# A nanobody against a DUF4286 family protein: mutation notes

The most distinctive residue of this site is an aspartate on a target helix, a negative charge that several binder side chains crowd around. The target is a DUF4286 family protein from an Acidobacteriota bacterium, and the binder is a nanobody. Every structure and outcome below is computed by a structural model: likely, but not verified by measurement.

Target sequence: MAQIYEVTAVVAEERTAEWETYMADEHIPDVLATGYFAAAFFAKEGNTYTIAYHVDTPEDIDRYLAEHATRLRADVVQRFGDSVQTSRRVLEIVKLSPGK

Starting binder sequence: QVQLVESGGGSVQPGGSLRLSCVVSGYTYDDLIMGWFRQVPGKGLEWVSGINYRTGSTYYADSVKGRFTISQDNAKNTVYLQMNSLKPEDTAMYYCAAIGLGEDPPPDYDYWGKGTQVTVSS

Folding the sequences together gives this model.
């Protein structure tokens, strides 16, 4: 069953430009390079950001969490520390309906 | 507070076996990967094995597949790593970790034990 691994980040207002550049150019590409995610969607409302990673199977997210998450989470903490607060959930995709 | 306590390390000859234990306290096991990592002095941390505590699905690094078995005992809040056919390159400090979907600063991530030493030498 396909899933969304969703990360929500609340970012200190003075660091949002730095966050956007880091996530788009470094972190999200590094997460995708693990091979466990088919795509990523990176969006914001104010200083609150959502990254939605498309996962083909529950086993893919399990493997990402086991093999890579510790390292990749540590990168964020080293770069931003308390300037970014994150939370995470996994959603089951009920249906993806294409439009335009 | 979440605590992870490893035990079961020791010295064995090549081809021997050891069983590591990781007792978990202060944690709810929903949506949690329990795993084992190892570190040889002077080298980086290497992932060894993981188990999705909710589903029971197990995962192994290629270097240990077929030799190591991860398992859980929910009644004892314990995760085990049975290590068979041990080789000198398996010598390392072994760490138990809980990798979750946590929230809030400090960043909601991994909890680690203090490690248990495994030494394989003739």
């Amino acid at each position: 069953m396909a899933q969304i691994y969703e990360v929500t980040a609340v970012v200190a207002e003075e660091r949002t430009a730095e966050w956007e550049t880091y996530m788009a150019d470094e972190h999200i590409p590094d997460v995708l390079a693990t091979g466990y995610f088919a795509a990523a969607f990176f969006a914001k409302e104010g200083n609150t950001y959502t990254i939605a990673y498309h996962v083909d199977t529950p086993e893919d997210i399990d493997r990402y969490l086991a093999e890579h998450a510790t390292r990749l989470r540590a990168d964020v903490v080293q770069r931003f520390g308390d300037s970014v607060q994150t939370s995470r959930r996994v959603l089951e995709i009920v249906k993806l309906s294409p439009g335009k | 507070q979440v605590q992870l306590v490893e035990s079961g390390g020791g010295s064995v000859q090549p081809g021997g076996s050891l069983r590591l234990s990781c007792v978990v306290s202060g944690y709810t096991y929903d949506d949690l990967i329990m795993g084992w990592f190892r570190q040889v002095p002077g080298k980086g941390l290497e992932w060894v094995s993981g188990i999705n505590y909710r589903t029971g699905s197990t995962y192994y690094a290629d270097s240990v597949k077929g030799r190591f078995t991860i398992s859980q005992d929910n009644a004892k809040n314990t995760v085990y790593l049975q290590m068979n056919s041990l080789k000198p390159e398996d010598t390392a400090m072994y760490y138990c970790a809980a990798i979750g979907l946590g929230e809030d600063p400090p960043p909601d991530y991994d909890y680690w034990g203090k490690g248990t030493q495994v030494t394989v030498s003739s």

Numbering runs sequentially along each chain, not by an antibody scheme. The aspartate is the target's Asp62. In the starting model, the binder's Asn52 and Tyr59 (CDR2) hydrogen-bond to it, and Ile33 (CDR1) packs on it and on Leu65 and Ala66. CDR3 reaches the target's Arg73 through the backbone of Gly100 and a salt bridge from Asp110, then runs along the strand from Gln85 to Val90. The starting binder is the first parent.

## 1. Round 1: D31R, I99L, G102E

Binder with D31R, I99L and G102E — a far weaker predicted hit than the parent, which stays. In the parent, Ile99 packs on the target's Leu65, Gly102 only grazes Thr86 to Arg88, and Asp31 has no lasting contact. The variant's placement is too uncertain to show what replaces these. Leucine matches isoleucine in size but branches differently, so a poorer fit at Leu65 is possible.

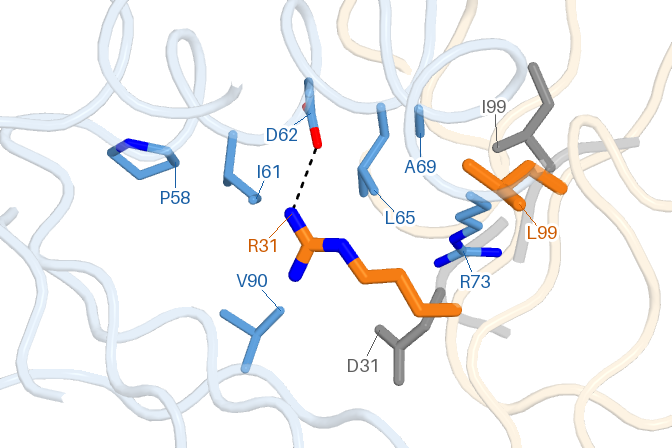
Binder mutations I99L and D31R near target residues Asp62, Leu65 and Arg73, with old side chains gray, new ones orange and target residues blue. Dashes in these pictures mark polar contacts in a single prediction; the discussion ignores those that don't recur across predictions.

## 2. Round 2: G100L, E103T, P106T

It is G100L, E103T and P106T that are being evaluated, and the resulting binder is predicted to be looser than the parent, which stays. All three sit in CDR3. Gly100 holds Arg73 through its backbone, Glu103 packs on the target's Ser87, and Pro106 touches nothing steadily. Without a trustworthy pose for the variant, the contacts cannot say which mutation matters.

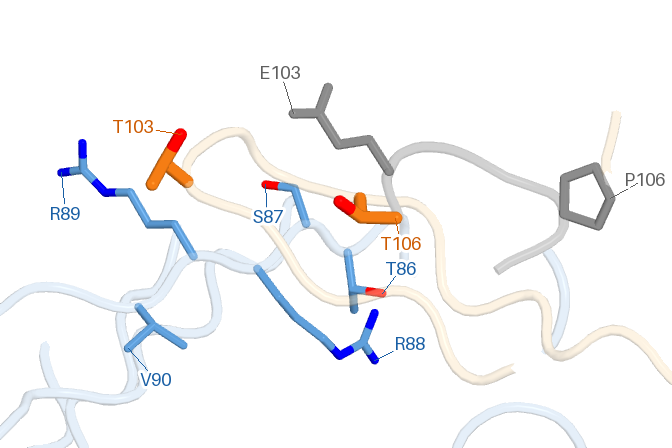
Binder mutations E103T and P106T, with the variant laid onto the earlier design's pose, near target residues Thr86, Ser87 and Arg88.

## 3. Round 3: L32R, G102N, P106T

Relative to the parent, L32R, G102N and P106T together make the predicted interaction neither stronger nor weaker, and the parent stays. Leu32 (CDR1) is idle, whereas Arg32 forms a salt bridge with Asp62, packs on Ile61 and Leu65, and hydrogen-bonds to the backbone of Pro58. Asn102 and Thr106 only brush the strand. Meanwhile the binder's Asp104 loses its backbone pairing with Thr86, and Pro105 leaves Gln85. These losses may offset the new charge pairing.

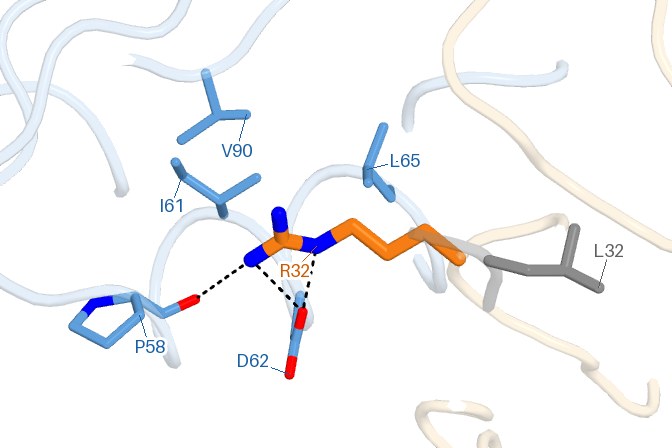
Binder mutation L32R near target residues Pro58, Ile61, Asp62 and Leu65.

## 4. Round 4: I33F, I99L, D110N

Once I33F, I99L and D110N are introduced, the binder becomes a weaker one by prediction, and the parent stays. Ile33 packs on Asp62, Leu65 and Ala66, Ile99 on Leu65, and Asp110 pairs with Arg73. The variant's pose is unreliable, so its own contacts are unknown. Neutral asparagine cannot make a salt bridge with Arg73, which may be part of the loss.

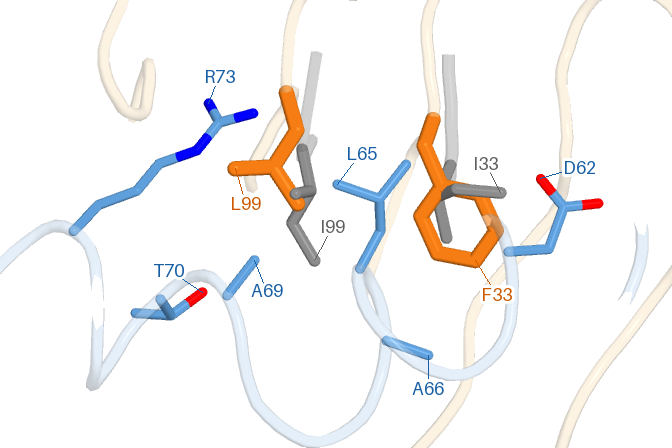
Binder mutations I33F and I99L near target residues Asp62, Leu65, Ala66 and Ala69.

## 5. Round 5: Y59T, G100F, D104N

The variant with Y59T, G100F and D104N should bind the target far less tightly than the parent, which stays. Tyr59 packs on the target's Glu59, Asp62 and Arg63 and hydrogen-bonds to Asp62. Gly100 and Asp104 use their backbones, on Arg73 and Thr86 respectively. The model finds no dependable arrangement for the replacements. Threonine is much smaller than tyrosine, so it probably cannot cover the same surface.

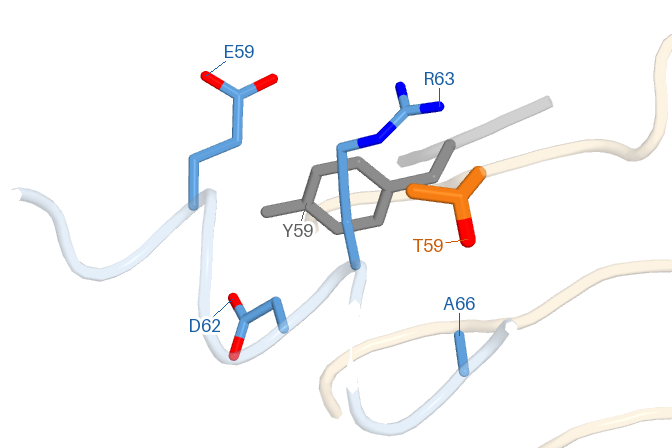
Binder mutation Y59T near target residues Glu59, Asp62, Arg63 and Ala66.

## 6. Round 6: Y59H, P105F, D108H

Binder with Y59H, P105F and D108H — a far weaker predicted hit than the parent, which stays. Tyr59 loses its place beside Asp62 to a smaller, more polar ring, which may cover Glu59 and Arg63 less well. In CDR3, Pro105 packs on Gln85 in the parent, while Asp108 has no steady partner. The variant's pose is again unsettled, so the three effects cannot be separated.

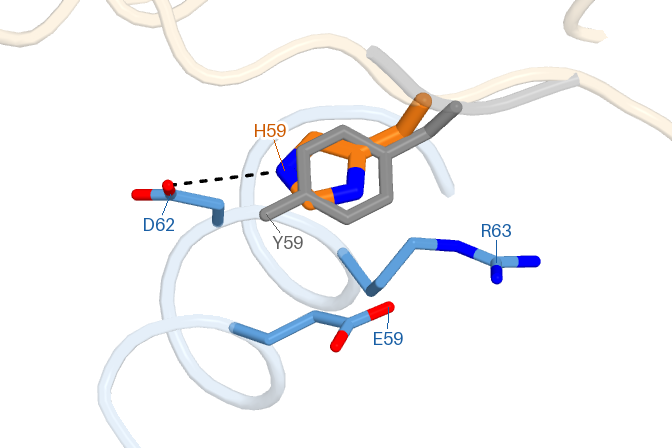
Binder mutation Y59H near target residues Glu59, Asp62 and Arg63.

## 7. Round 7: I99V, G102N, P106T

It is I99V, G102N and P106T that are being evaluated, and the resulting binder is predicted to be tighter than the parent. All three carry forward into a new parent. Val99 keeps Leu65 and adds Ala69. Asn102 and Thr106 now pair through their backbones with the target's Arg88 and Thr86, and Pro107 settles on Gln85. Asp104 gives up its own pairing with Thr86. The new backbone bonds plausibly help, though in round 3 the same two residues did not form them.

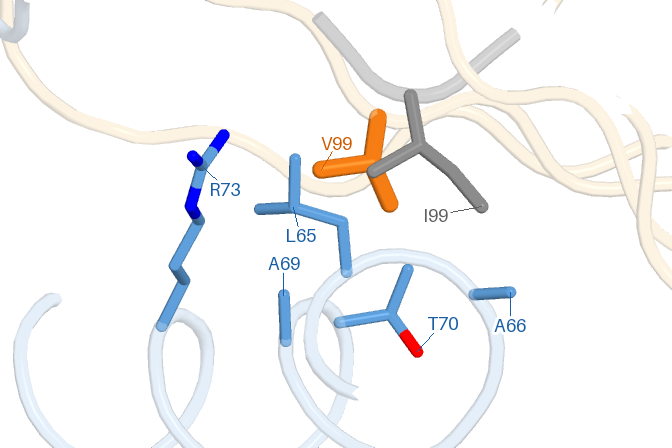
Binder mutation I99V near target residues Leu65, Ala66, Ala69 and Thr70.

## 8. Round 8: Y59K, N102Y, T106Q

Relative to the parent, Y59K, N102Y and T106Q together make the predicted interaction far weaker, and the parent stays. Tyr59 is the anchor on Asp62 and Arg63, while Asn102 and Thr106 pair with the strand. No firm pose emerges for the variant. Lysine could still attract Asp62, but its positive charge also comes near Arg63, a possible source of repulsion.

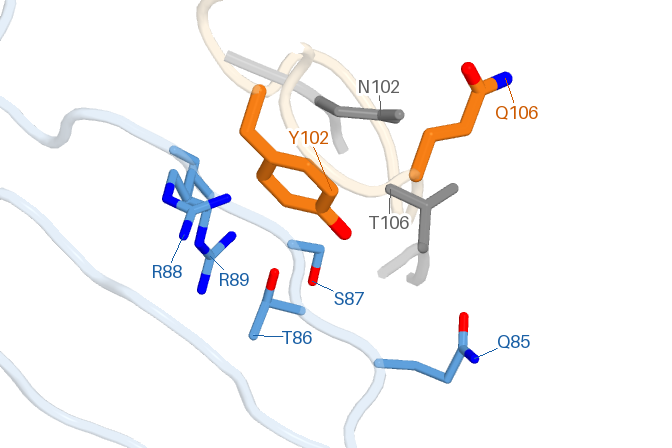
Binder mutations N102Y and T106Q, with the variant laid onto the earlier design's pose, near target residues Thr86, Ser87 and Arg88.

## 9. Round 9: V99I, E103T, T106G

Once V99I, E103T and T106G are introduced, the binder becomes a weaker one by prediction, and the parent stays. Ile99 keeps Leu65 but trades Ala69 for Thr70. Thr103 grazes Ser87 and Arg88 just as Glu103 does, and Gly106 keeps only part of the bonding to Thr86. Asp108 even gains a salt bridge with Arg73. Isoleucine's extra bulk may suit the spot by Ala69 less well than valine.

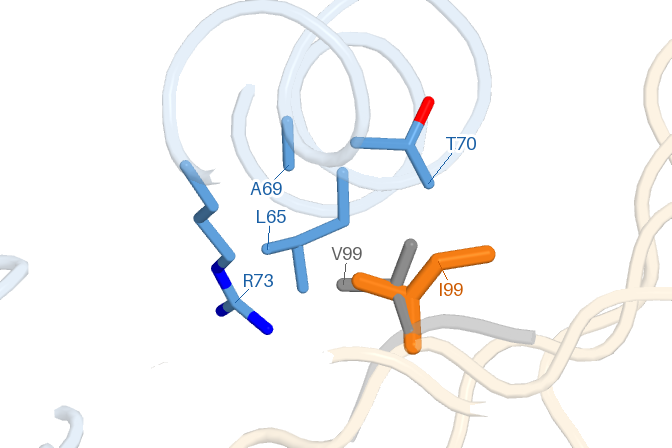
Binder mutation V99I near target residues Leu65, Ala69, Thr70 and Arg73.

## 10. Round 10: D31I, L32R, D104I

The variant with D31I, L32R and D104I should bind the target far more tightly than the parent. All three carry forward into a new parent. Arg32 forms a salt bridge with Asp62 and packs on Leu65, where Leu32 does neither. Ile31 stays clear of the target, and Ile104 only skims Thr86 and Ser87, as Asp104 does. The binder's Lys65 also no longer crowds the like-charged Arg63. Opposite charges at Asp62 plausibly contribute, but no variant isolates them.

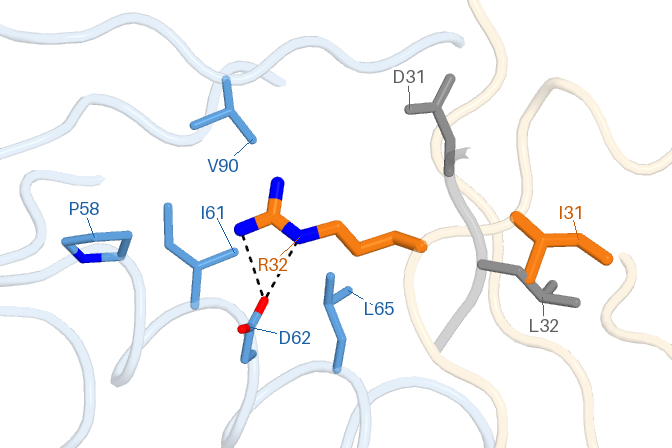
Binder mutations L32R and D31I near target residues Pro58, Ile61, Asp62 and Leu65.

## 11. Round 11: Y59V, P107A, D108E

Binder with Y59V, P107A and D108E — a far weaker predicted hit than the parent, which stays. Tyr59 bonds to Asp62, Pro107 packs on Gln85, and Asp108 pairs with Arg88 while also reaching Arg73 and Thr86. The variant's contacts cannot be read with confidence. Valine has no polar group to replace tyrosine's hydrogen bond, a likely handicap.

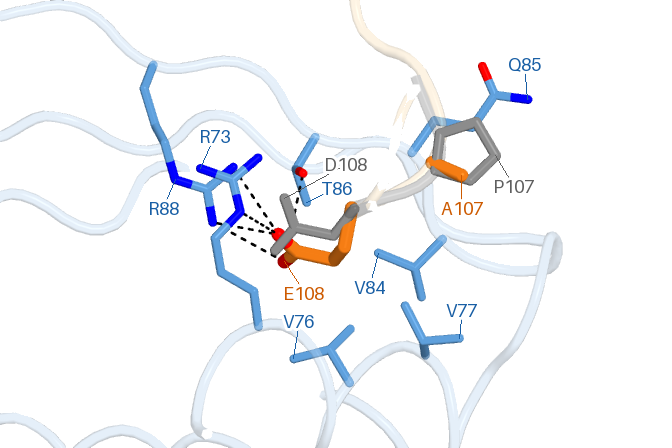
Binder mutations D108E and P107A near target residues Arg73, Gln85, Thr86 and Arg88.

## 12. Round 12: Y59G, N102H, E103L

It is Y59G, N102H and E103L that are being evaluated, and the resulting binder is predicted to be looser than the parent, which stays. Gly59 has no side chain and makes no steady contact, which probably hurts. His102 keeps the backbone pairing with Arg88 but loses the side-chain bonds Asn102 makes to Arg88 and to the backbone of Thr86. Leu103 grazes the strand as before. The binder's Leu101 swaps Leu65 for a backbone bond with Arg88.

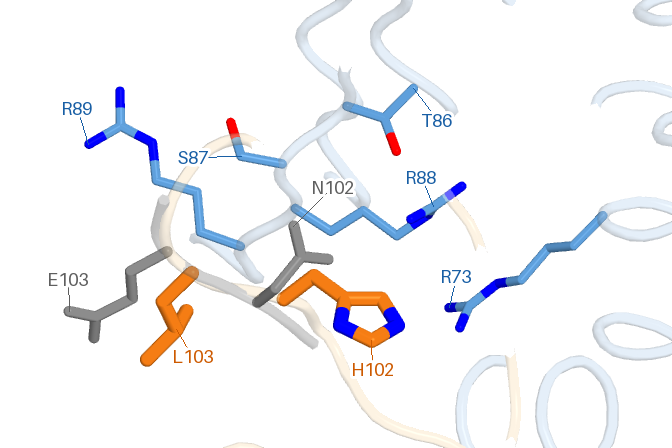
Binder mutations N102H and E103L near target residues Thr86, Ser87 and Arg88.

## 13. Round 13: M34I, G100L, E103T

Relative to the parent, M34I, G100L and E103T together make the predicted interaction stronger. All three carry forward into a new parent. Leu100 keeps the backbone bond to Arg73, Thr103 still skims Ser87 and Arg88, and residue 34 touches nothing before or after. Asp110 even loses its salt bridge with Arg73. The contacts do not explain the gain.

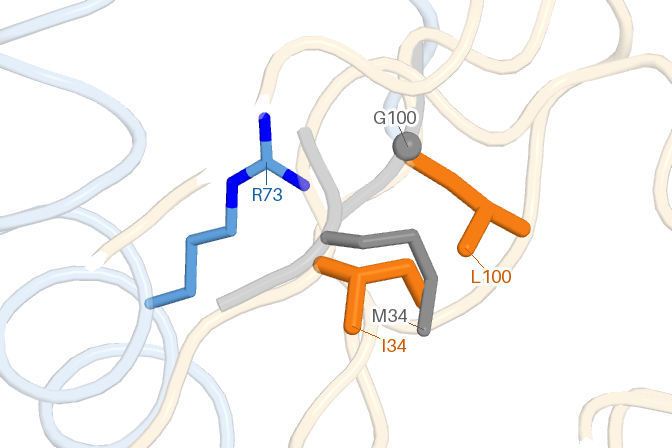
Binder mutations G100L and M34I near target residue Arg73.

## 14. Round 14: Y59M, L100D, P107F

Once Y59M, L100D and P107F are introduced, the binder becomes a far weaker one by prediction, and the parent stays. Met59 still packs on Asp62 and Arg63 and adds Ala66, but it has no hydroxyl and loses the bond to Asp62, a probable cost. Asp100 drops the backbone bond to Arg73, and Phe107 leaves Asp82 and Gln85. Asn102 also loses its side-chain bonds. A regained salt bridge between Asp110 and Arg73 does not make up for this.

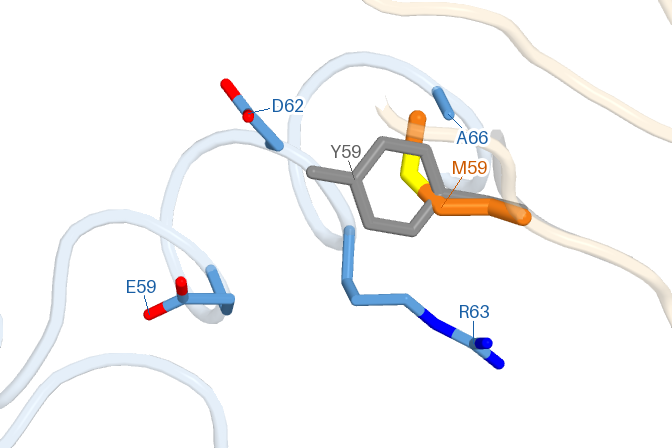
Binder mutation Y59M near target residues Glu59, Asp62, Arg63 and Ala66.

## 15. Round 15: R32K, I33L, D110R

The variant with R32K, I33L and D110R should bind the target far less tightly than the parent, which stays. Arg32 pairs with Asp62, Ile33 packs beside it, and Asp110 sits lightly against Thr70 and Ala74. Lysine keeps the positive charge and leucine the greasiness, yet no reliable pose appears. Arg110 brings a positive charge towards Arg73, so repulsion is one possible reason.

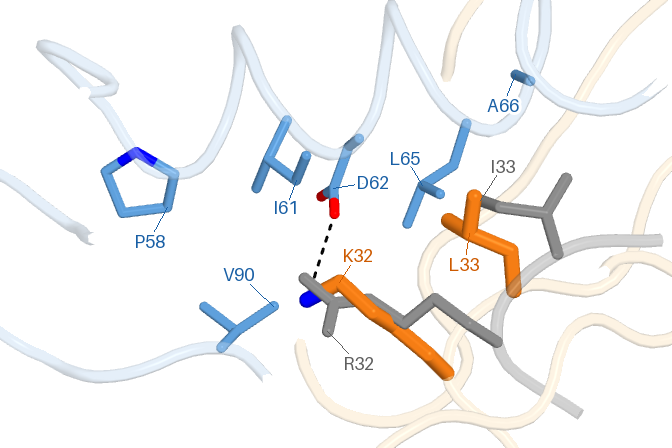
Binder mutations R32K and I33L near target residues Ile61, Asp62, Leu65 and Ala66.

## 16. Round 16: R32F, T103S, T106P

Binder with R32F, T103S and T106P — a far weaker predicted hit than the parent, which stays. Phe32 keeps Leu65 but loses the salt bridge with Asp62. Ser103 shifts to a faint touch on Arg73. Pro106 packs on Gln85 but gives up the backbone pairing with Thr86, and Asn102 loses its pairing with Arg88. Proline's backbone is poorly suited to hydrogen bonding, which may loosen this stretch.

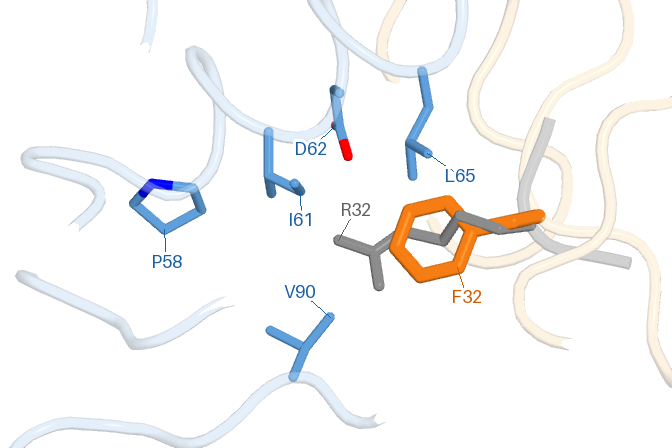
Binder mutation R32F near target residues Pro58, Ile61, Asp62 and Leu65.

## 17. Round 17: R32M, I104S, P107N

It is R32M, I104S and P107N that are being evaluated, and the resulting binder is predicted to be about as tight as the parent, which stays. Met32 keeps Leu65 without the salt bridge to Asp62. Ser104 skims Thr86 and Ser87 as Ile104 does. Asn107 swaps packing on Asp82 and Gln85 for hydrogen bonds to Asp82 and the backbone of Gly81. Those polar contacts may offset the lost charge pairing.

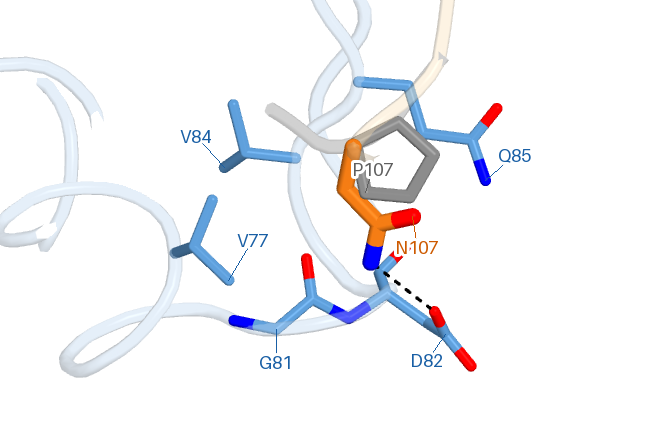
Binder mutation P107N near target residues Gly81, Asp82 and Gln85.

## 18. Round 18: I33E, L100I, D110Y

Relative to the parent, I33E, L100I and D110Y together make the predicted interaction far weaker, and the parent stays. Ile33 packs on Asp62, Leu65 and Ala66, Leu100 bonds to Arg73 through its backbone, and Asp110 lies near Thr70 and Ala74. The variant has no dependable pose. Glutamate would put a second negative charge beside Asp62, so repulsion is likely.

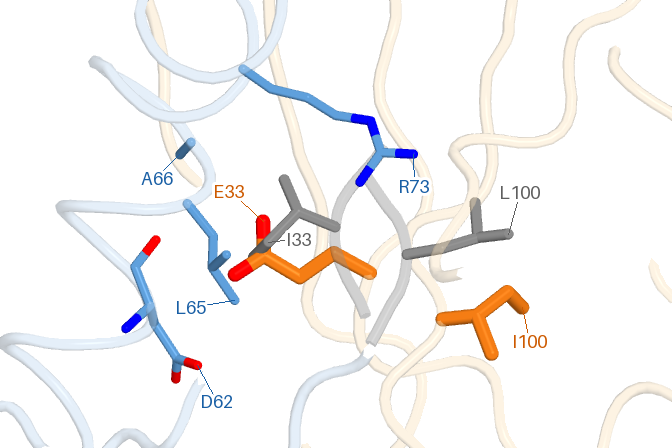
Binder mutations I33E and L100I near target residues Asp62, Leu65, Ala66 and Arg73.

## The best design

The round 13 binder is the overall best, predicted to be far stronger than the start. It carries D31I, L32R, M34I, I99V, G100L, G102N, E103T, D104I and P106T.

Final binder sequence: QVQLVESGGGSVQPGGSLRLSCVVSGYTYDIRIIGWFRQVPGKGLEWVSGINYRTGSTYYADSVKGRFTISQDNAKNTVYLQMNSLKPEDTAMYYCAAVLLNTIPTPDYDYWGKGTQVTVSS

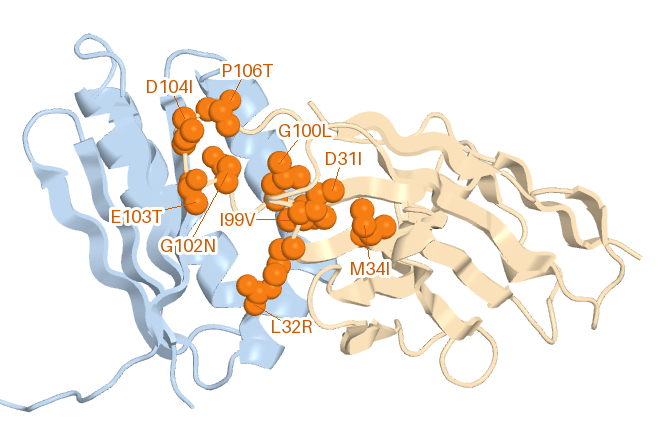
The whole final complex, with the target pale blue, the binder pale orange and the side chains that differ from the start as orange spheres.

## What this target wants from a binder

Around Asp62, the predictions favor keeping Tyr59, a large aromatic that can also hydrogen-bond. Every round that replaces it loses, whether with a small, charged, greasy or different ring side chain, though never as a lone change. Asn52 stays untested beside it. Ile33 also looks worth keeping: phenylalanine, leucine and glutamate all appear in losing sets. Arginine at 32 suits the aspartate's charge, but it is not clearly essential, since methionine holds level in one combination.

Against Leu65, position 99 seems to want a compact, greasy side chain. Valine appears in the winning set, while leucine and a return to isoleucine appear in losing ones.

Along the strand, the predictions favor asparagine at 102 and threonine at 106, which can pair with Arg88 and Thr86. Proline, glycine and glutamine at 106 all sit in losing sets. Asp108 is best left alone, as histidine and even glutamate accompany large losses. At 107, proline or asparagine seems tolerable, while alanine and phenylalanine fare badly in company.

Near Arg73, avoid adding positive charge. Leucine at 100 works in the best design but also appears in a losing set, so its value depends on its surroundings. Asp110 is safest unchanged, though its salt bridge is not required for the best prediction. Because mutations always arrive together, each of these preferences is a lead to test singly.